# Designing a nanobody against FliW

The surface this binder covers is a patch of β-strands and neighbouring loops on the flagellar assembly factor FliW, from an Acidobacteriota bacterium. The binder is a nanobody, which meets its target through the loops CDR1, CDR2 and CDR3. All structures and outcomes here are computed, and none is measured in an experiment.

Target sequence: MTSHYTAPGEPGATNHLRVSTSFGTFDVDEAHVLTFPLGVPGFEDCRRFVLIASSAIAPLQCLQAVGDSRPSFVAIDPRRVLADYSCPLGEADDELLGRPDGVPLVWLALVSLDTAGAATVNLRAPVVINPRTMLGCQVVAAENPYPLRHALARPAVS

Starting binder: QVQLQESGGGLVQPGGSLRLSCAASGLTFRIVSMGWFRQAPGKEREFVAMIGWWGGGTDYADSVKGRFTISRDNGKNTVYLQMDSLKPEDTAVYYCAAIHLVRTPGGSPKFYDSWGQGTQVTVSS

Predicted starting complex, target first:
Amino acid sequence: MTSHYTAPGEPGATNHLRVSTSFGTFDVDEAHVLTFPLGVPGFEDCRRFVLIASSAIAPLQCLQAVGDSRPSFVAIDPRRVLADYSCPLGEADDELLGRPDGVPLVWLALVSLDTAGAATVNLRAPVVINPRTMLGCQVVAAENPYPLRHALARPAVS
Amino acid sequence: QVQLQESGGGLVQPGGSLRLSCAASGLTFRIVSMGWFRQAPGKEREFVAMIGWWGGGTDYADSVKGRFTISRDNGKNTVYLQMDSLKPEDTAVYYCAAIHLVRTPGGSPKFYDSWGQGTQVTVSS
């Protein structure tokens, strides 16, 4: 992992775990660990995740499965891609998230790179996290009209 | 996958200014952020400044805030570091760095960093 990132806080607290990601190694407070009761499709046995954010990769984030040799996912808030993005929850998803009941949810769209190297984002099946319960799931709804591979354009910054 | 080339270093008196440039080539459309690190003799490499491509903004080390400004030119895939009010403690080799995405065999992206070879900045009284 790179040295361009300022390391997060001090290691070694008894309530922390060390998490290795494609972006670095972090001490993460166990209170920040997310539980995905069904995992995600294709990775059903990965049920504990942490969400890593840094100014160095913003607005992208890293969703990291906890454990040795576990997958990392690159993600972005889909509302940064489409400002009016909206995805309704089905009853099963609502239950998995601990019945959010109006709690503002965290939405993440997973990023992929195709073989030509273009970045795309899956707006059809977003990841949703209830920050009150720390529960998450990937929503796979038949009614979602968004594409599986939406181009991720780079806007100018200065 | 991404190649970085710094330029603009040199010798300057205290209070002076320099502008560093870093040009990226290769798979530049995958760049997430670019920035600058520096390494003074006998010290570890330290963060200086970073600018994001996808609306990530800018970030600076406390020691350079208000004196250094990072900027970019998307048309040239180039970042600049304007260094004003230079001090002897700014003397270092300045390295350009880029965070970019690389494709794994399954199509999942990972973050990866590339580094330039460095350019010397000397602030001498």

Residues are numbered sequentially along each chain, without an antibody numbering scheme. Each design makes one change to the running best, initially the starting binder, and is compared with it.

## 1. W54M

Binder Trp54, in CDR2, rests against target Pro59, Leu60, Leu152, Arg154 and Pro155. If one phrase sums up the prediction for W54M, it is "far worse". The model can no longer place the binder with confidence. A slim, flexible methionine probably cannot replace the broad ring that spans these target loops.

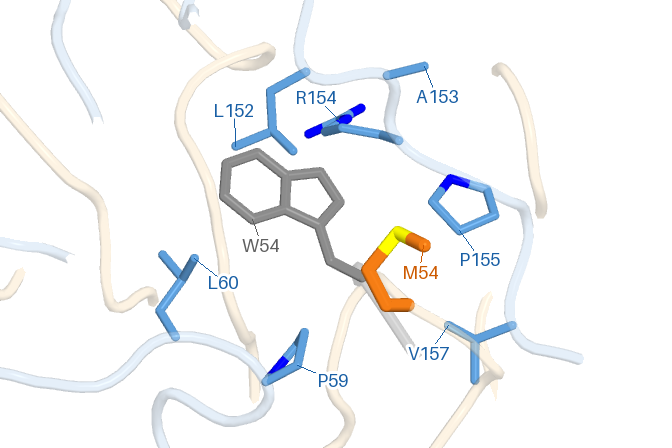
W54M laid onto the earlier pose near target Pro59, Leu60 and Arg154, with the old side chain gray, the new one orange and target residues blue. In every panel, a dashed line is a polar contact in that particular model; the text goes by what most predictions agree on, which may be fewer bonds.

## 2. P109I

Binder Pro109, in CDR3, lies against the target strand residues Val74, Val111, Ser112 and Leu113. In this model, P109I appears to leave the binder worse at binding. Isoleucine touches the same residues. Elsewhere, binder Phe29 reaches target Ala118, while binder Thr28 loses its backbone hydrogen bond to target Arg154. The branched side chain may be too bulky to sit comfortably against the strands.

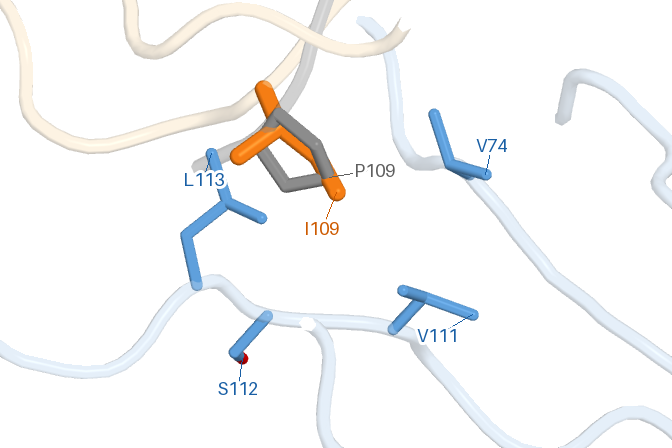
P109I beside target Val74, Val111, Ser112 and Leu113.

## 3. G107Q

Binder Gly107, in CDR3, only grazes target Leu113. The predicted verdict on G107Q is a large setback. No reliable placement emerges. Glycine fits tight spaces and allows unusual backbone angles, and either property may matter here.

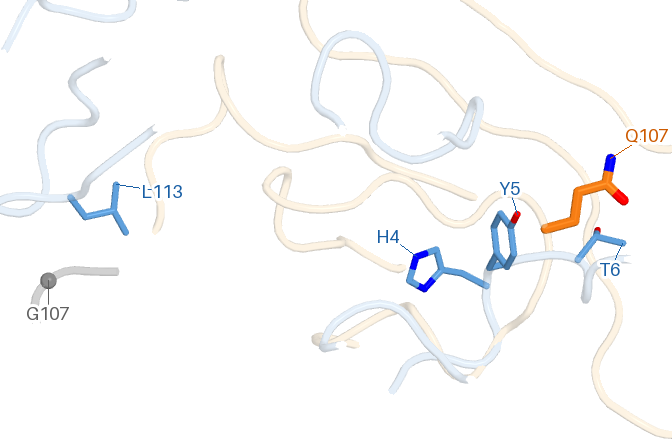
G107Q laid onto the earlier pose, near target Tyr5 and Leu113.

## 4. G107V

The same glycine, at the edge of target Leu113, now becomes valine. In brief, the prediction for G107V is much worse. Again the binder's position is uncertain. Since polar and nonpolar replacements fare alike, space or backbone shape seems more important than polarity.

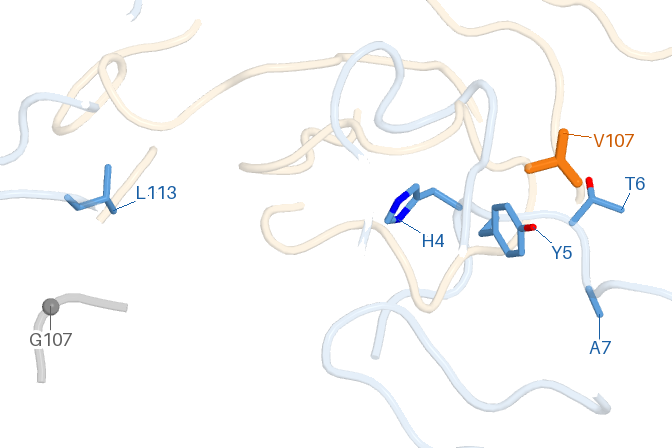
G107V laid onto the earlier pose, near target Tyr5, Ala7 and Leu113.

## 5. P109Q

Glutamine replaces binder Pro109 against target Val74, Val111, Ser112 and Leu113. P109Q appears to leave the modelled binder far worse at binding. The pose shifts, and of these partners glutamine keeps only Val74 and Leu113. Binder Trp54 gains target Ala119, but binder Leu101 leaves target Leu60 and the Thr28 bond is lost. A long polar side chain probably suits this close, largely nonpolar site even less than isoleucine does.

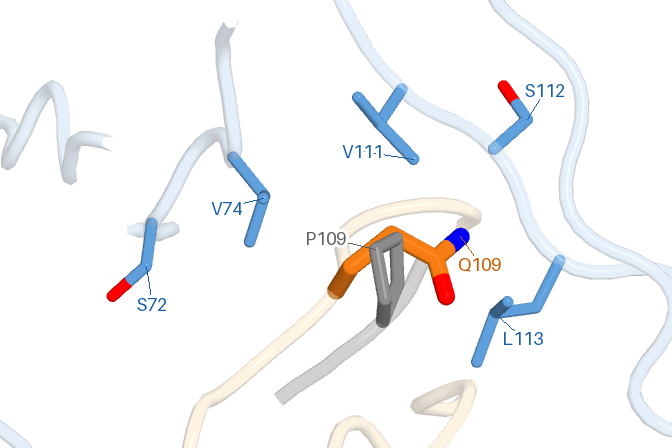
P109Q among target Ser72, Val74, Val111 and Leu113.

## 6. S33I

Binder Ser33, in CDR1, hydrogen-bonds to the backbone of target Ala56. The computed result for S33I is a major setback. The model finds no dependable arrangement of the pair. Isoleucine removes the hydroxyl and adds bulk, and either could be responsible.

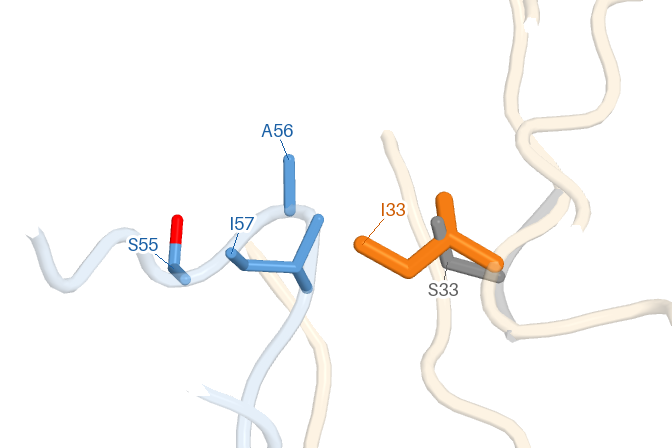
S33I laid onto the earlier pose, beside target Ser55, Ala56 and Ile57.

## 7. F29H

Binder Phe29, in CDR1, leans on target Gly117. In a word, the prediction for F29H is neutral. Histidine hydrogen-bonds to the backbone of that glycine, apparently trading a nonpolar contact for a polar one of similar worth. The running best keeps phenylalanine.

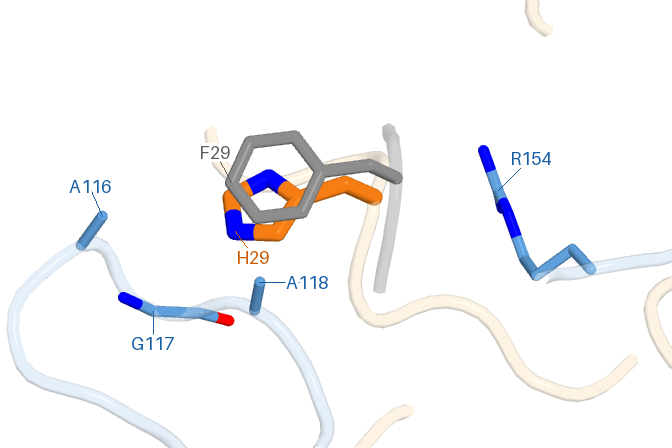
F29H near target Ala116, Gly117 and Ala118.

## 8. R103M

Binder Arg103, in CDR3, lies along target Leu113 and Asp114 and hydrogen-bonds to their backbones. In this model, R103M leaves binding about the same. Methionine touches target Leu113 and Thr115 without those bonds, and binder Thr28 and Trp53 both lose target Arg154. Neither the charge nor these contacts seem essential, but the change is not kept.

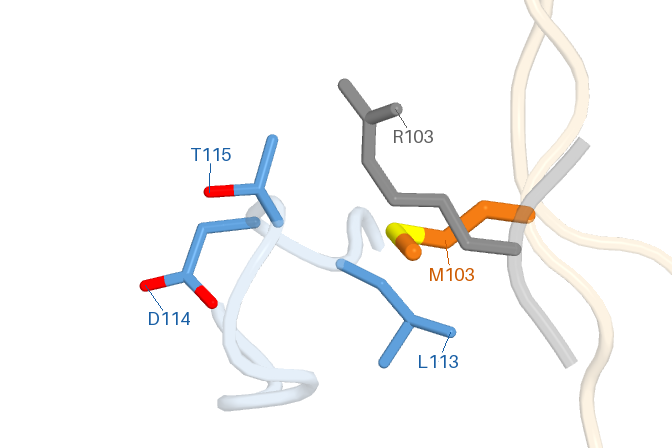
R103M beside target Leu113, Asp114 and Thr115.

## 9. G56M

Binder Gly56, in CDR2, brushes target Ala58 and Pro59. For G56M, the forecast is a severe setback. The binder has no trustworthy placement. Methionine may crowd the target loop or distort the glycine-rich turn that carries binder Trp54.

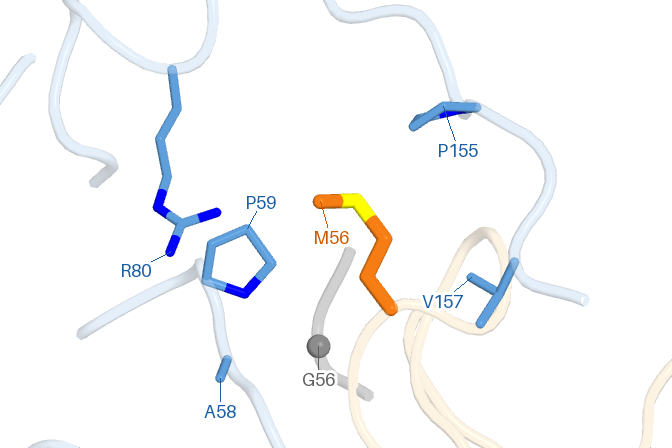
G56M laid onto the earlier pose, near target Ala58, Pro59 and Pro155.

## 10. G52F

Binder Gly52, also in CDR2, has no consistent contact with the target. Put briefly, G52F is predicted to be far worse. The model cannot settle on a complex. No lost contact explains this, though a large ring could disturb the shape of CDR2.

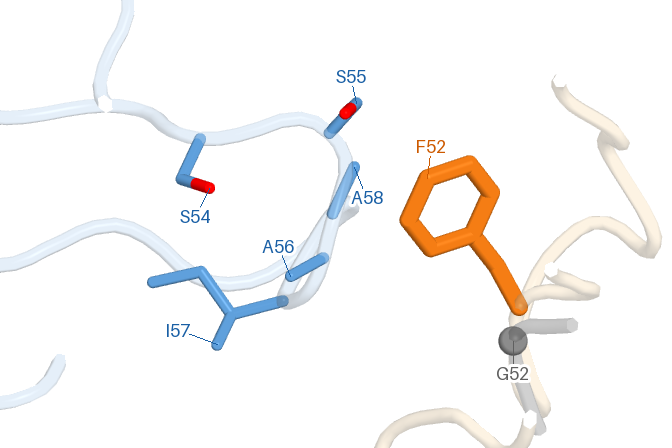
G52F with target residues Ser54 through Ala58.

## 11. G55I

Binder Gly55, in CDR2, makes glancing contact with target Arg80 and Pro155. G55I appears to leave the binder much worse at binding in the model. Isoleucine meets target Pro59 and binder Phe111 gains target Cys62, while the Thr28 bond disappears. The added contacts do not compensate, perhaps because a branched residue strains the turn.

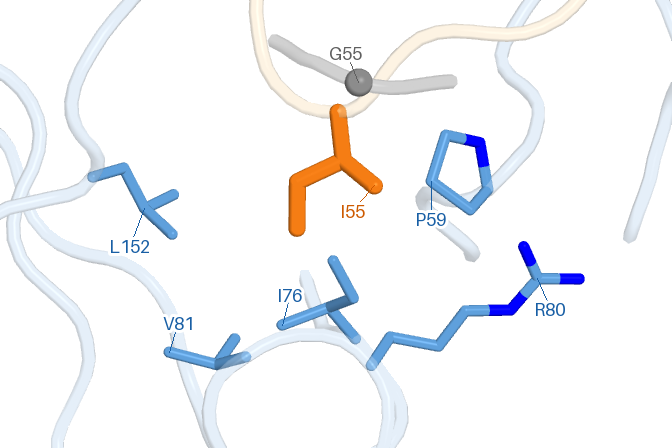
G55I near target Pro59, Arg80 and Leu152, with the old binder laid onto the new pose.

## 12. P109A

Alanine now replaces binder Pro109, which contacts target Val74, Val111, Ser112 and Leu113. The predicted verdict on P109A is an improvement, and it becomes the running best.

Alanine touches target Val74, Val111 and Ser112 and forms backbone-to-backbone hydrogen bonds with both valines. Binder Phe111 gains target Gln61 and Cys62, and binder Trp115 reaches target Met1. Binder Arg103 loses its bond to target Asp114, and binder Lys110 leaves target Ser22.

Proline has no backbone NH to donate. Isoleucine and glutamine do have one, yet both fare worse, so the likely advantage is a free NH combined with a side chain small enough to let the backbones approach.

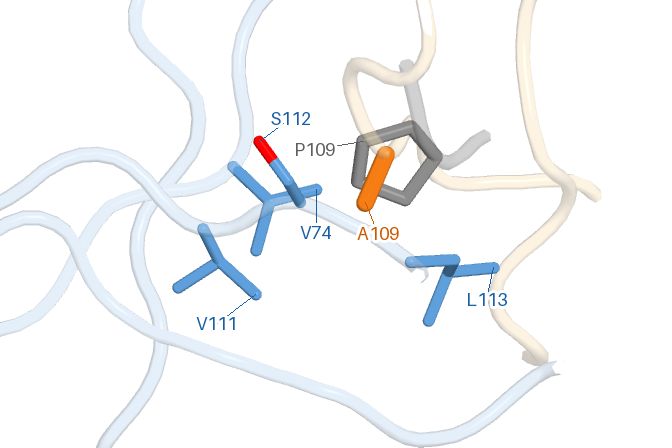
P109A against target Val74, Val111, Ser112 and Leu113.

## 13. S108Y

Binder Ser108, next to the new alanine, lightly touches target Phe73, Val111 and Ser112. Summed up, the prediction for S108Y is far worse. The model loses confidence in where the binder sits. There is probably no room for tyrosine where CDR3 runs so close to the strands.

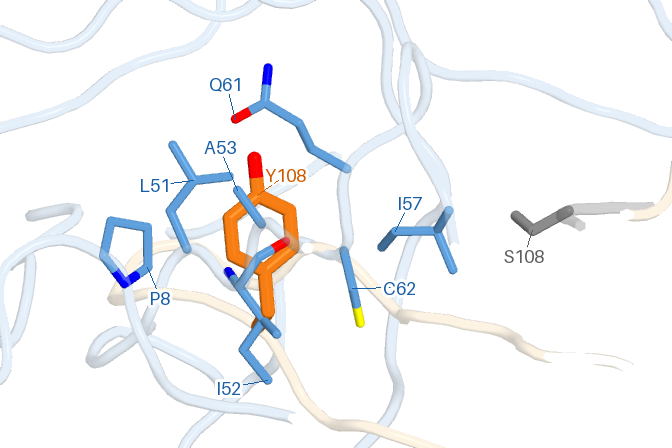
S108Y laid onto the earlier pose, near target Leu51, Ile57, Gln61 and Cys62.

## 14. Y112R

Binder Tyr112, in CDR3, skims target Ser22 and Phe23. In this model, Y112R appears to make binding neither better nor worse. Arginine finds no lasting partner, and binder Asp59 loses its hydrogen bond to target Ser55. This side chain seems to contribute little, and the running best retains tyrosine.

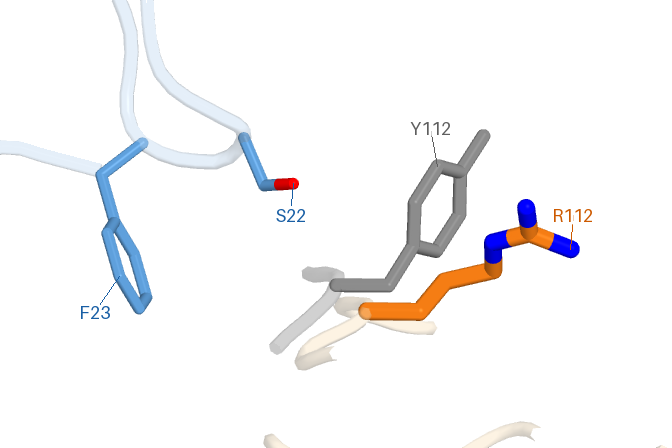
Y112R near target Ser22 and Phe23.

## 15. A98I

Binder Ala98, at the base of CDR3, makes no regular contact with the target. The computed outcome of A98I is a large setback. The binder adopts a different pose, in which isoleucine just reaches target Ala56. Extra bulk at the loop's base may alter how CDR3 is presented.

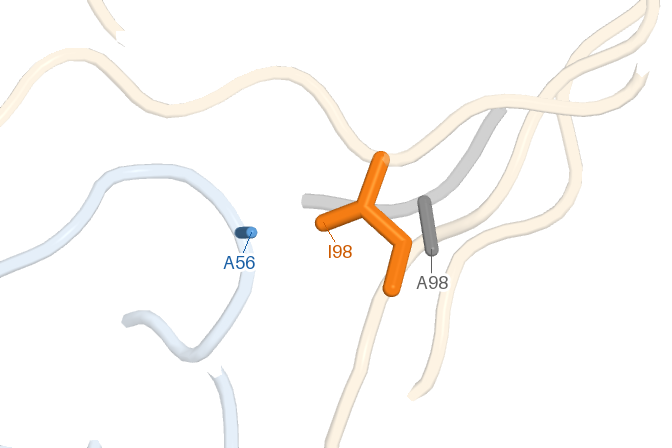
A98I near target Ala56, with the old binder laid onto the new pose.

## 16. F111L

Binder Phe111, in CDR3, nestles among target Phe23, Ile57, Leu60, Gln61, Cys62 and Val74, and its backbone hydrogen-bonds to target Ser22. The one-word prediction for F111L is neutral. Leucine keeps that bond and the contacts with Phe23, Ile57 and Val74. Binder Met50 gains target Met1, while binder Ile99 loses target Ala56. A smaller hydrophobic side chain apparently suffices, though the running best keeps phenylalanine.

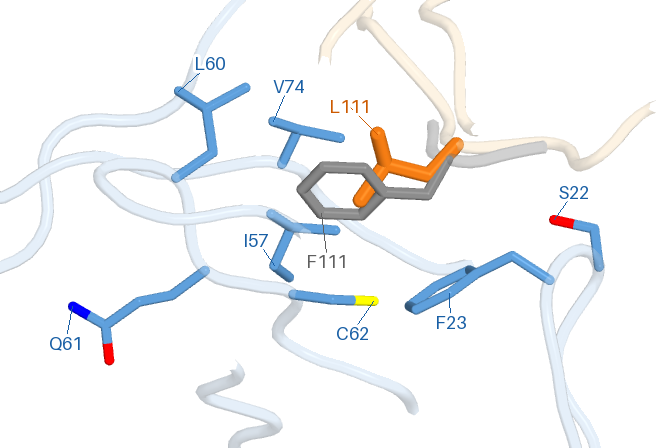
F111L among target Ser22, Phe23, Ile57, Leu60 and Val74.

## 17. D113L

Binder Asp113, in CDR3, sits against target Met1 and Phe23. D113L appears to leave the modelled binder better at binding, and this design becomes the running best.

Leucine keeps the contact with target Phe23 and forms a backbone-to-backbone hydrogen bond with target Ser22. Binder Met50 and Asp59 lose target Ser55, and binder Trp115 loses target Met1. A nonpolar side chain plausibly suits the aromatic ring better than a carboxylate, which is costly to shield from water, and may help the backbones pair.

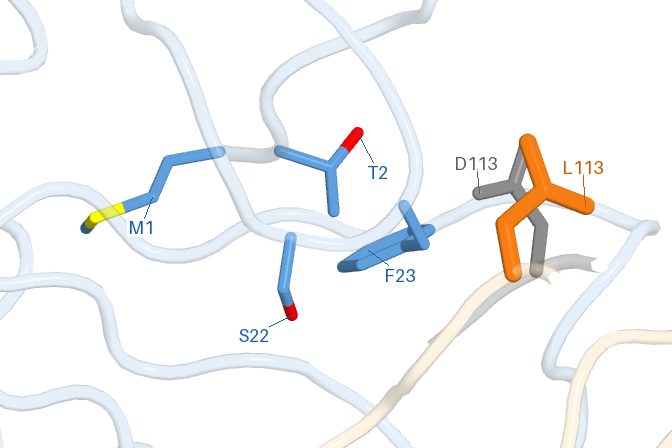
D113L beside target Met1, Ser22 and Phe23.

## 18. A109P

In the running best, binder Ala109 touches target Val74, Val111, Ser112 and Leu113, and pairs its backbone with that of Val111. A109P restores the original proline, and the predicted verdict is a setback. The side-chain contacts persist and binder Met50 regains target Ser55, but the backbone bond is gone. This supports the inference that the free NH matters, and alanine stays.

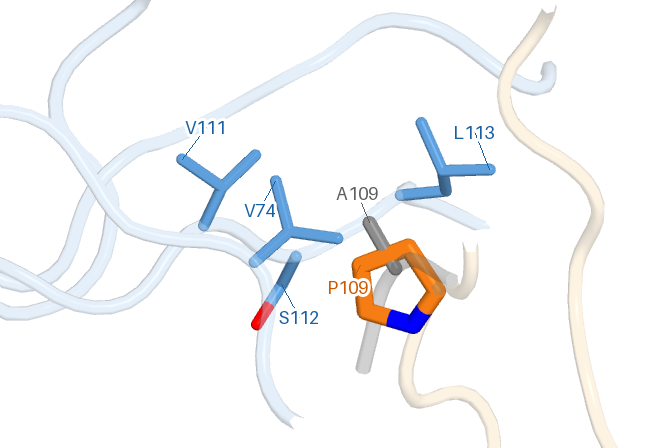
A109P against target Val74, Val111, Ser112 and Leu113.

## What FliW wants from a binder

The best design overall is design 17, which carries P109A and D113L. It is predicted to be far better than the starting binder, and its interface is modelled with confidence.

Final binder: QVQLQESGGGLVQPGGSLRLSCAASGLTFRIVSMGWFRQAPGKEREFVAMIGWWGGGTDYADSVKGRFTISRDNGKNTVYLQMDSLKPEDTAVYYCAAIHLVRTPGGSAKFYLSWGQGTQVTVSS

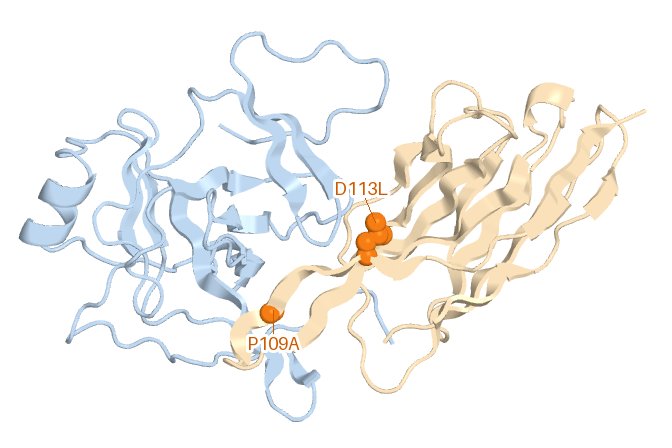
The final complex, with the target pale blue, the binder pale orange and the side chains that differ from the start as orange spheres.

The predictions favor a CDR3 that pairs its backbone with the target's. Binder Gly107 bonds to target Leu113, binder Ala109 to target Val111, and binder Leu113 to target Ser22. This arrangement appears to need glycine at binder position 107 and small residues at 108 and 109, the latter with a free NH.

They also favor hydrophobic side chains around those bonds: leucine at binder position 113 against target Phe23, and phenylalanine or leucine at 111 among target Phe23, Ile57 and Val74. Binder Val32, Met50, Ile99 and Leu101 add nonpolar contacts but are not varied here. Binder Trp54 is best left spanning target Leu60, Leu152 and Arg154, and binder Ser33 bonded to target Ala56. Binder positions 29, 103 and 112 each tolerate the substitution tried.

What the predictions chiefly disfavor is added bulk at the binder's small residues: Ser33, Gly52, Gly55, Gly56, Ala98, Gly107 and Ser108. Most of these have little or no contact with FliW in the design they are changed from, yet every enlargement tried is predicted to be far worse.